# Side-chain swaps in a nanobody against ComFB

How does a binder cover greasy side chains that lie right beside charged ones? This mostly helical site on the Tumebacillus competence protein ComFB mixes leucine, valine, alanine and cysteine with arginine, glutamate and lysine. A partner has to shield the nonpolar atoms from water while leaving the charges either solvated or paired.

Target sequence: MKVINLMEQIVEDVLVEHWNNLRLPCDCEICKNDVLALALNALPTRYVSNDKGRMIVQARMMNEQYQADVLRELSRAACVVAVKPSHTSENS

Starting nanobody: QVQLVESGGGMVQPGGSLRLSCAASGFTFDDYIDSWVRRAPGKGPEWVSYIFSDDGDTIYADSVKGRFTISRDNAKNTLYLQMNSLKPEDTALYYCARLVIDGYHLSNYWGQGTQVTVSS

Predicted complex (target, then binder):
């Protein structure tokens, strides 16, 4: 299949860039994946099938409001994970 | 410049109540998440509660759920934490924090903290 949701890569890149500012108590892969999954489920999808579509979506995602939307959903997800992690005690 | 100033801490008996305030000034952005974070002696920080600027939604740690209430007064630019049914385990330095979403950036701001002591 050649159709991908480009938001998966875009949001992951933003998460990695801003992880330290999100101030979660745990930095394990489980917590990172939980934050990423929660944020992706709260954001619109951006399916693309070729490099032209990828370039169009990437250009639109440079818009300040879309970047703020991504950061807001990542921040909300981080708050949820910070108080209710999927794992308990074993990775703290 | 931007500032967060906590007040309302003090000593109280178990079962008592306190209301913490956090006055925010100098902030120009309207997209942020406010929180209360506490640090008990010898322990790391514990995120107690969040409130979101966009919809007013709230999140609480299980340890305080049902006893603490976070709220905001937008006209006064002030964050509150109403703490009821206080326990000795709630003894800590309580900080307010604001995470500002500024287009492409996240910025964290912290207050100085206010001490809450729950003892007989």
């Amino acid at each position: 299949m050649k159709v991908i949701n480009l938001m998966e890569q875009i949001v992951e890149d933003v998460l990695v860039e801003h992880w330290n500012n999100l101030r979660l108590p745990c930095d394990c892969e489980i917590c990172k994946n939980d934050v990423l999954a929660l944020a992706l489920n709260a954001l619109p999808t951006r399916y693309v099938s070729n490099d032209k579509g990828r370039m169009i979506v990437q250009a639109r995602m440079m818009n300040e409001q879309y970047q703020a939307d991504v950061l807001r959903e990542l921040s909300r997800a981080a708050c949820v994970v910070a108080v209710k992690p999927s794992h308990t005690s074993e990775n703290s | 410049q931007v500032q967060l100033v906590e007040s309302g801490g003090g000593m109280v008996q178990p079962g008592g109540s306190l209301r913490l305030s956090c006055a925010a000034s100098g902030f120009t952005f309207d997209d942020y998440i406010d929180s209360w974070v506490r640090r008990a002696p010898g322990k790391g920080p514990e995120w107690v509660s969040y409130i979101f600027s966009d919809d007013g939604d709230t999140i609480y740690a299980d340890s305080v759920k049902g006893r603490f209430t976070i709220s905001r007064d937008n006209a006064k630019n002030t964050l509150y934490l109403q703490m009821n049914s206080l326990k000795p385990e709630d003894t800590a330095l309580y900080y307010c924090a604001r995470l500002v979403i500024d287009g492409y950036h996240l910025s964290n701001y912290w207050g100085q903290g206010t001490q809450v002591t729950v003892s007989s």

Every structure here, like every gain, loss or tie, is computed rather than measured. Numbering runs sequentially along each chain, not by an antibody scheme. All swaps are in the binder, and each mutant is made from, and compared with, the best design so far.

## F52→L

Does F52→L make this a weaker binder in the prediction?

Result: Yes, it is predicted to be weaker. In CDR2, F52 rests against target R76 and C79, and with leucine no reliable pose emerges. A flat ring may cover these residues better than a branched chain does.

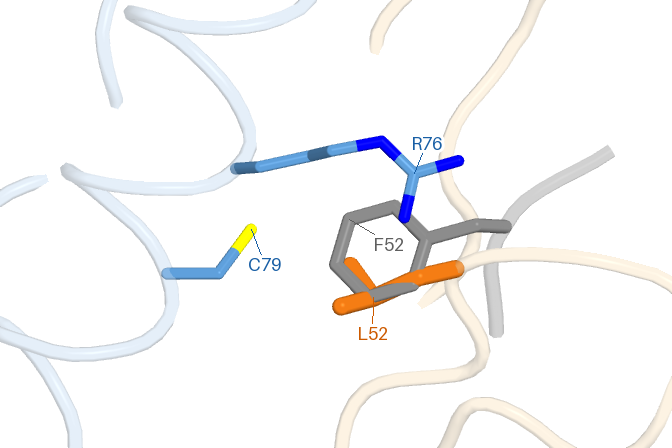
F52→L beside target R76 and C79, with the old side chain gray, the new one orange and target residues blue. In every panel, a dashed line is a polar contact in that particular model; the description keeps to bonds found in a majority of the models.

## H105→A

Does H105→A improve predicted recognition of the target?

Result: No, predicted recognition is about the same, and the swap is not kept. Either CDR3 side chain only grazes target H18 and L71, which suggests that the histidine contributes little.

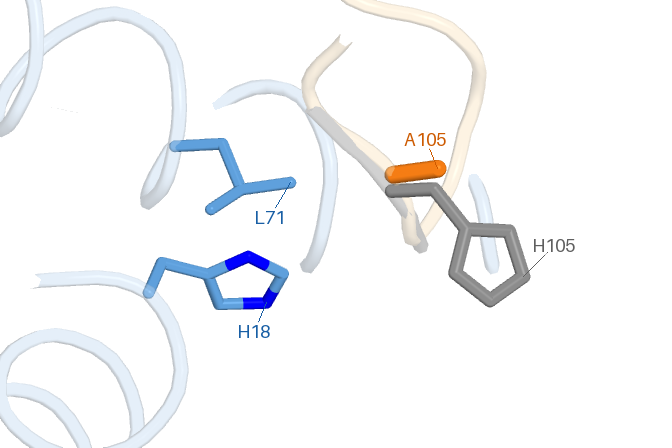
H105→A near target H18 and L71.

## I59→G + I101→T

With I59→G + I101→T, is the binder expected to become less sticky?

Result: Yes, far less sticky in the prediction. I59 in CDR2 covers target C79, V80 and V83, while I101 in CDR3 meets target A68 and R72. The mutant cannot be placed reliably, perhaps because it gives up nonpolar surface, though either swap could be responsible.

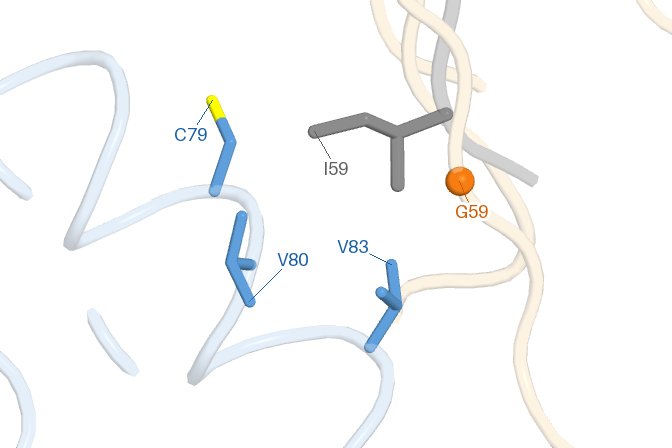
I59→G beside target C79, V80 and V83.

## L99→K + H105→N + N108→L

Does L99→K + H105→N + N108→L improve computed affinity?

Result: No, computed affinity drops. Within CDR3, K99 gains a hydrogen bond to the backbone of target L22, and N105 stays peripheral. L108 leans on target R23 but cannot make asparagine's bond to the backbone of target N21. The three effects cannot be separated.

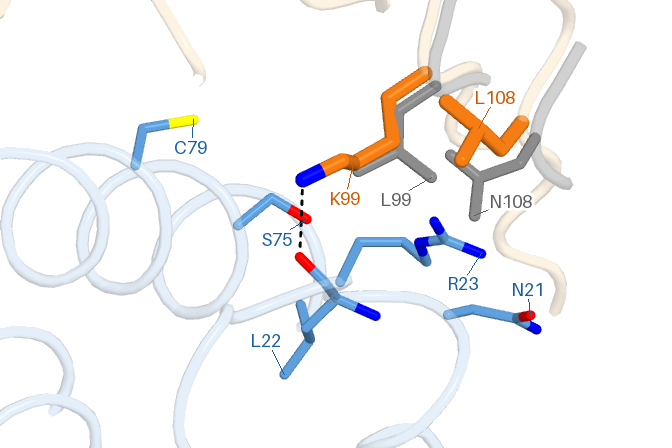
L99→K and N108→L among target N21, L22, R23 and S75.

## I101→Q

Is it true that I101→Q leaves predicted binding unaffected?

Result: No, predicted binding rises, and Q101 is carried forward. Glutamine keeps contact with target R72, reaches L71 and hydrogen-bonds to the backbone of A68, which an isoleucine side chain cannot do. Binder Y104 also trades its bonds to the target backbone at M62 and E64 for one to E17, so the gain may involve more of the loop.

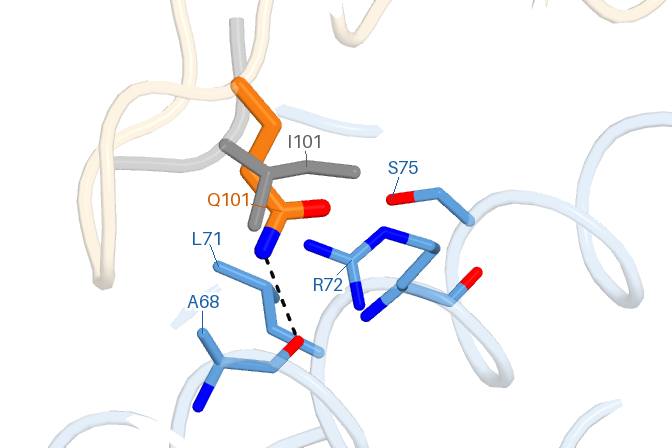
I101→Q beside target A68, L71 and R72.

## D55→E + Q101→I

Is D55→E + Q101→I expected to give a weaker binder?

Result: Yes, the prediction is a weaker binder. In CDR2, D55 forms a salt bridge with target R76 that the longer glutamate does not maintain. Returning to I101 also removes the bond to target A68. Both losses plausibly contribute.

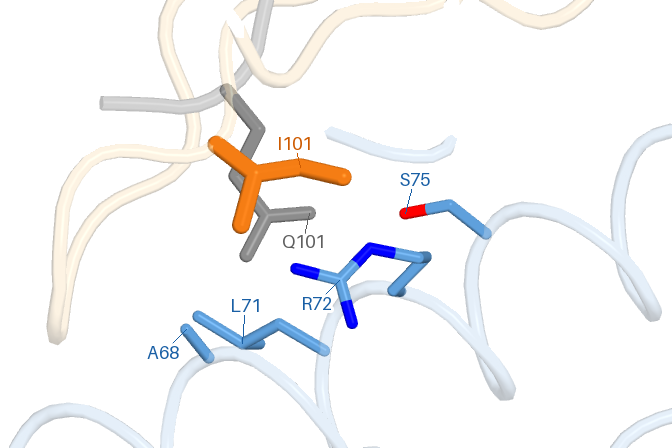
Q101→I near target A68, L71 and R72.

## Y104→I

Does Y104→I confer better modelled recognition?

Result: No, modelled recognition is essentially unchanged, and Y104 stays. This CDR3 tyrosine touches target V14, E17, H18, Q67 and L71, with hydrogen bonds to E17 and H18. Isoleucine lies against target E64 and Q67 instead. The contacts do not explain the tie.

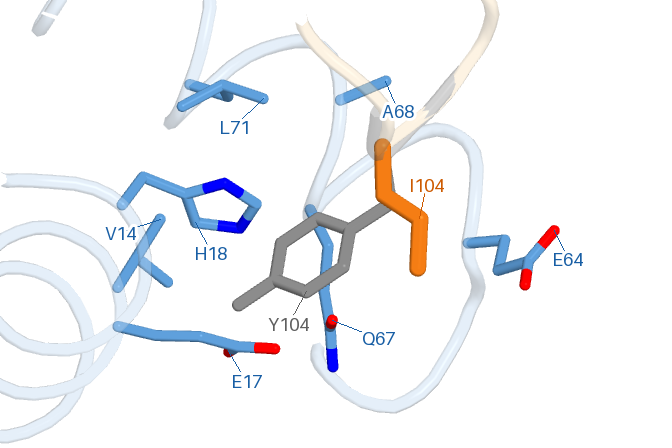
Y104→I among target V14, E17, H18, E64 and Q67.

## I59→M + L99→S

With I59→M + L99→S, does the modelled binder become less sticky?

Result: Yes, it is predicted to be much less sticky, and its placement is uncertain. Flexible methionine may fit target C79, V80 and V83 less snugly than isoleucine. Binder L99 only brushes target N21 and S75, but serine could still disturb the base of CDR3.

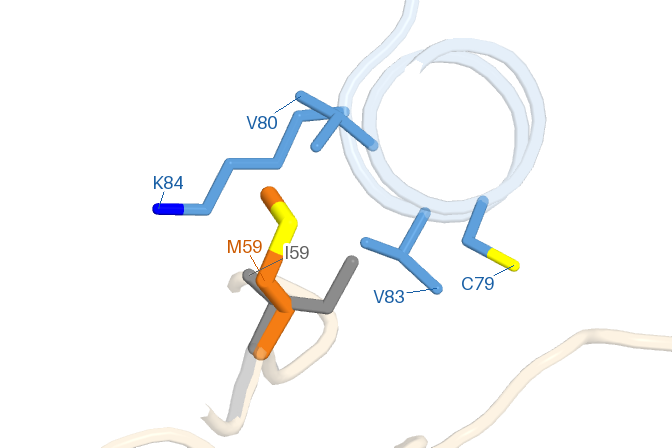
I59→M, laid onto the earlier design's pose, beside target C79, V80 and V83.

## D31→E

Could you tell whether D31→E improves predicted affinity?

Result: Predicted affinity holds steady, and D31 stays. Either acid in CDR1 forms a salt bridge with target R72, whose flexible side chain probably accommodates the difference in length.

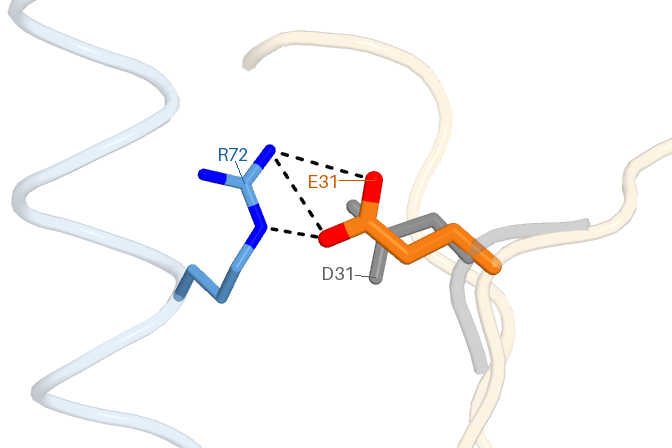
D31→E beside target R72.

## F52→D

Would F52→D leave computed binding unaffected?

Result: No, computed binding drops sharply, and no dependable pose is found. Aspartate could in principle pair with target R76, but it lacks the ring that covers R76 and C79. It also adds charge to an already acidic CDR2.

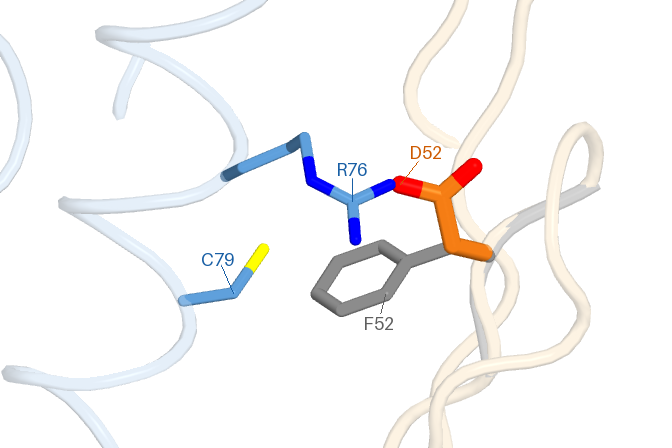
F52→D, laid onto the earlier design's pose, near target R76 and C79.

## Y50→F + L99→R

Does Y50→F + L99→R weaken predicted binding?

Result: No, the binder is predicted to be stronger, and both swaps are carried forward. In CDR2, F50 keeps tyrosine's contacts with target C79, A82 and V83. Where leucine hardly reaches the target, R99 hydrogen-bonds to the backbone of target L22 and to both backbone and side chain of S75. These bonds may help, but neither swap is tested alone.

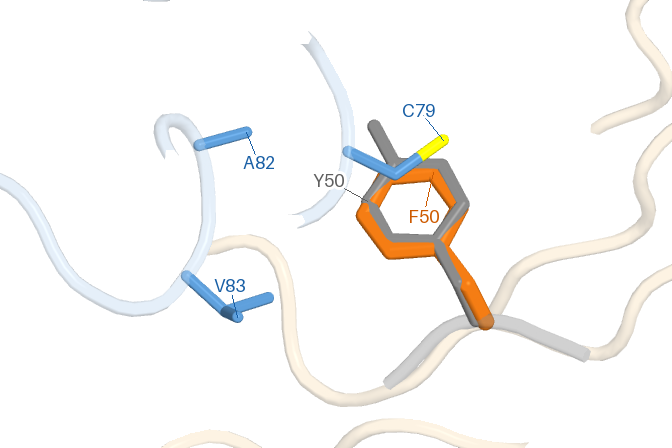
Y50→F beside target C79, A82 and V83.

## I59→F

Does I59→F improve computed recognition?

Result: No, computed recognition worsens. Isoleucine spans target C79, V80 and V83, whereas phenylalanine touches only V80. The larger side chain covers less of the patch, so shape seems to count for more than bulk.

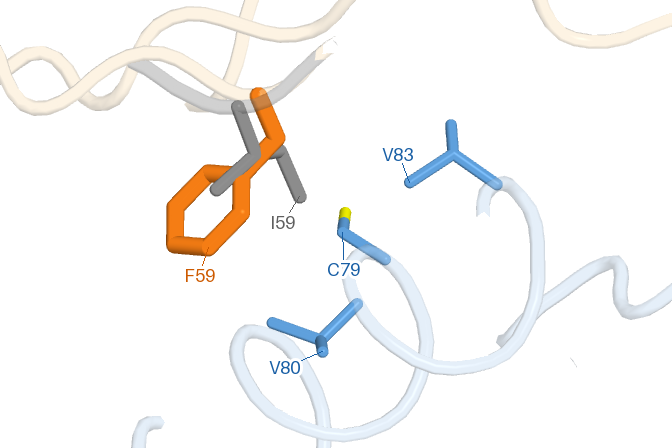
I59→F beside target C79, V80 and V83.

## F52→Y

With F52→Y, is the binder predicted to become less sticky?

Result: Yes, less sticky in the prediction. Tyrosine stays against target R76 and hydrogen-bonds to its backbone, but loses contact with C79. Binder R99 also loses its bond to the backbone of target S75. Accommodating the hydroxyl may cost more than the new bond returns.

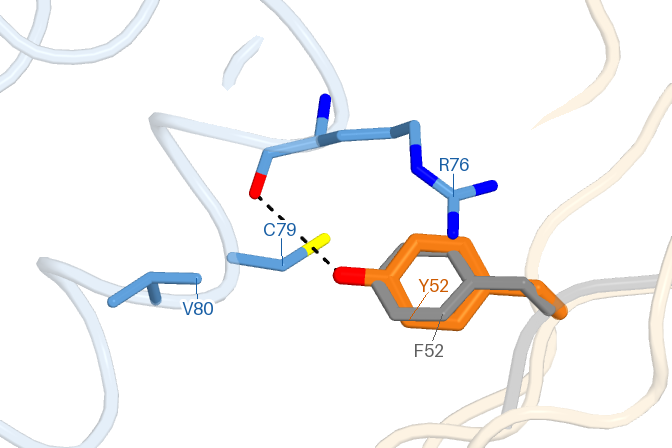
F52→Y near target R76, C79 and V80.

## I33→F + L106→T

Does I33→F + L106→T improve modelled affinity?

Result: No, modelled affinity falls steeply, with no trustworthy pose. I33 in CDR1 sits against target S75 and C79, and L106 in CDR3 against target N21 and L71. The ring may crowd one spot, or threonine may underfill the other.

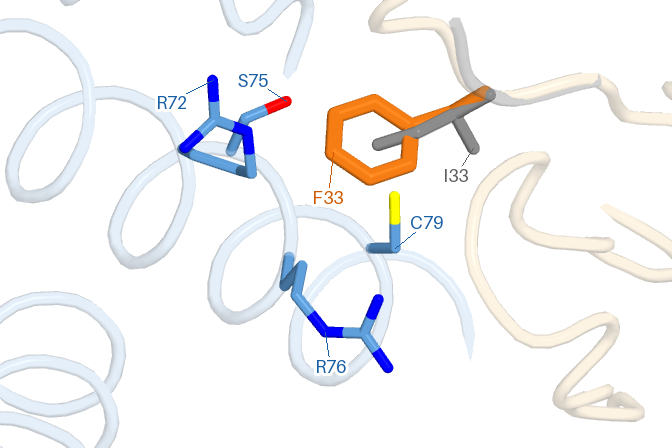
I33→F, laid onto the earlier design's pose, near target S75 and C79.

## Q101→I

Is it true that Q101→I alone leaves predicted binding unaffected?

Result: No, predicted binding drops greatly. Isoleucine still touches target A68, L71 and R72, but the hydrogen bond to A68 disappears, and binder I33 loses target S75 and C79. Glutamine may therefore help seat more than its own loop.

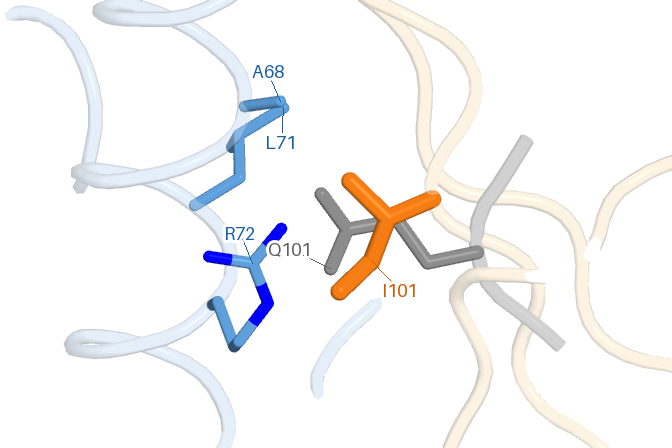
Q101→I beside target A68, L71 and R72.

## F52→L + Q101→F

Does F52→L + Q101→F make a weaker binder, as computed?

Result: Yes, it is computed to be far weaker and has no convincing pose. The mutant gives up both the ring over target R76 and C79 and the amide that bonds to target A68. F52→L is unfavorable alone in the starting design, but its share here is unknown.

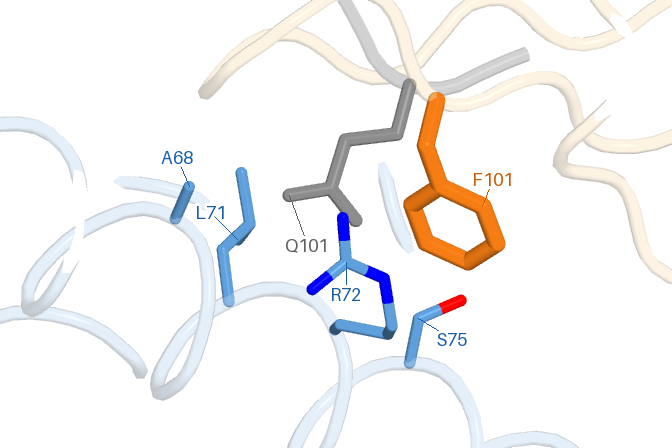
Q101→F near target A68, L71 and R72.

## Q101→Y

Does Q101→Y confer better predicted recognition?

Result: No, predicted recognition is much worse, and the binder cannot be positioned with confidence. Tyrosine can donate a hydrogen bond, but its rigid ring probably cannot bring that donor to the backbone of target A68 as slender glutamine does.

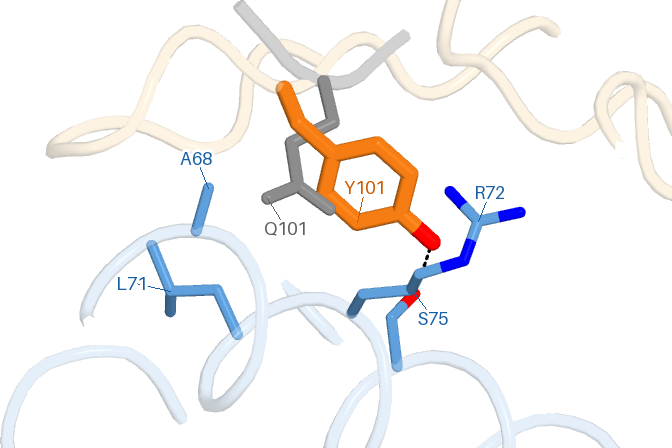
Q101→Y near target A68, L71 and R72.

## F50→Y + D54→P + D57→E

With F50→Y + D54→P + D57→E, is the binder expected to become less sticky?

Result: No, it is predicted to become stickier, and all three CDR2 swaps are kept. Y50 retains target C79 and V83 but not A82. P54 gives up a salt bridge to target R76, while E57 preserves the one D57 makes. The contacts do not explain the gain. Proline might stiffen the loop, but no mutant isolates it.

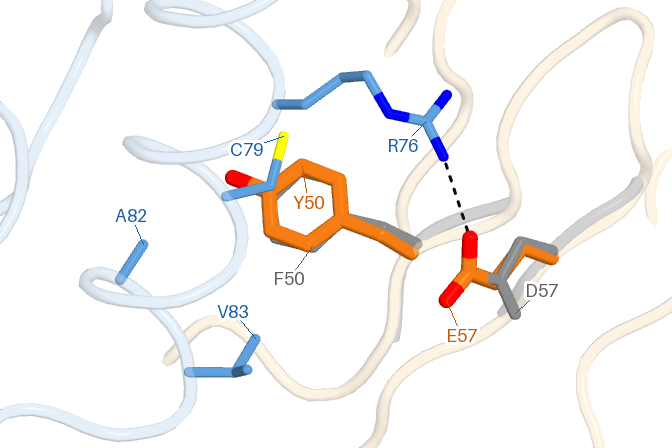
F50→Y and D57→E near target R76, C79, A82 and V83.

## D54→P + D57→E + L99→R + I101→Q together

The best design overall carries these four swaps, with position 50 back at tyrosine. Its predicted binding is far better than that of the start, though confidence in the modelled interface is only moderate.

Final sequence: QVQLVESGGGMVQPGGSLRLSCAASGFTFDDYIDSWVRRAPGKGPEWVSYIFSPDGETIYADSVKGRFTISRDNAKNTLYLQMNSLKPEDTALYYCARRVQDGYHLSNYWGQGTQVTVSS

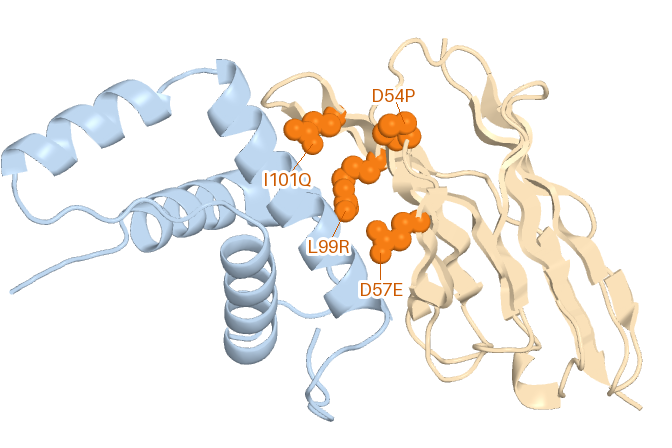
The final complex, with the target pale blue, the binder pale orange and side chains that differ from the start as orange spheres.

## What this target wants

The predictions favor a closely fitted nonpolar cover over target C79, V80 and V83, built from binder I33, F52, I59 and an aromatic ring at 50. Beside it they favor acids facing the target's arginines: aspartate or glutamate at binder 31 for R72, and binder D55 and E57 for R76.

In CDR3, they favor long, flexible donors that reach the target's backbone. Binder Q101 has direct support, while R99 is supported only as part of a pair. Binder positions 104 and 105 tolerate the single swaps tried.

The predictions argue against leucine, aspartate or tyrosine at binder 52, phenylalanine at 59, and isoleucine or aromatic rings at 101. They also disfavor the combinations that put glycine or methionine at 59, or that enlarge I33 while shrinking L106.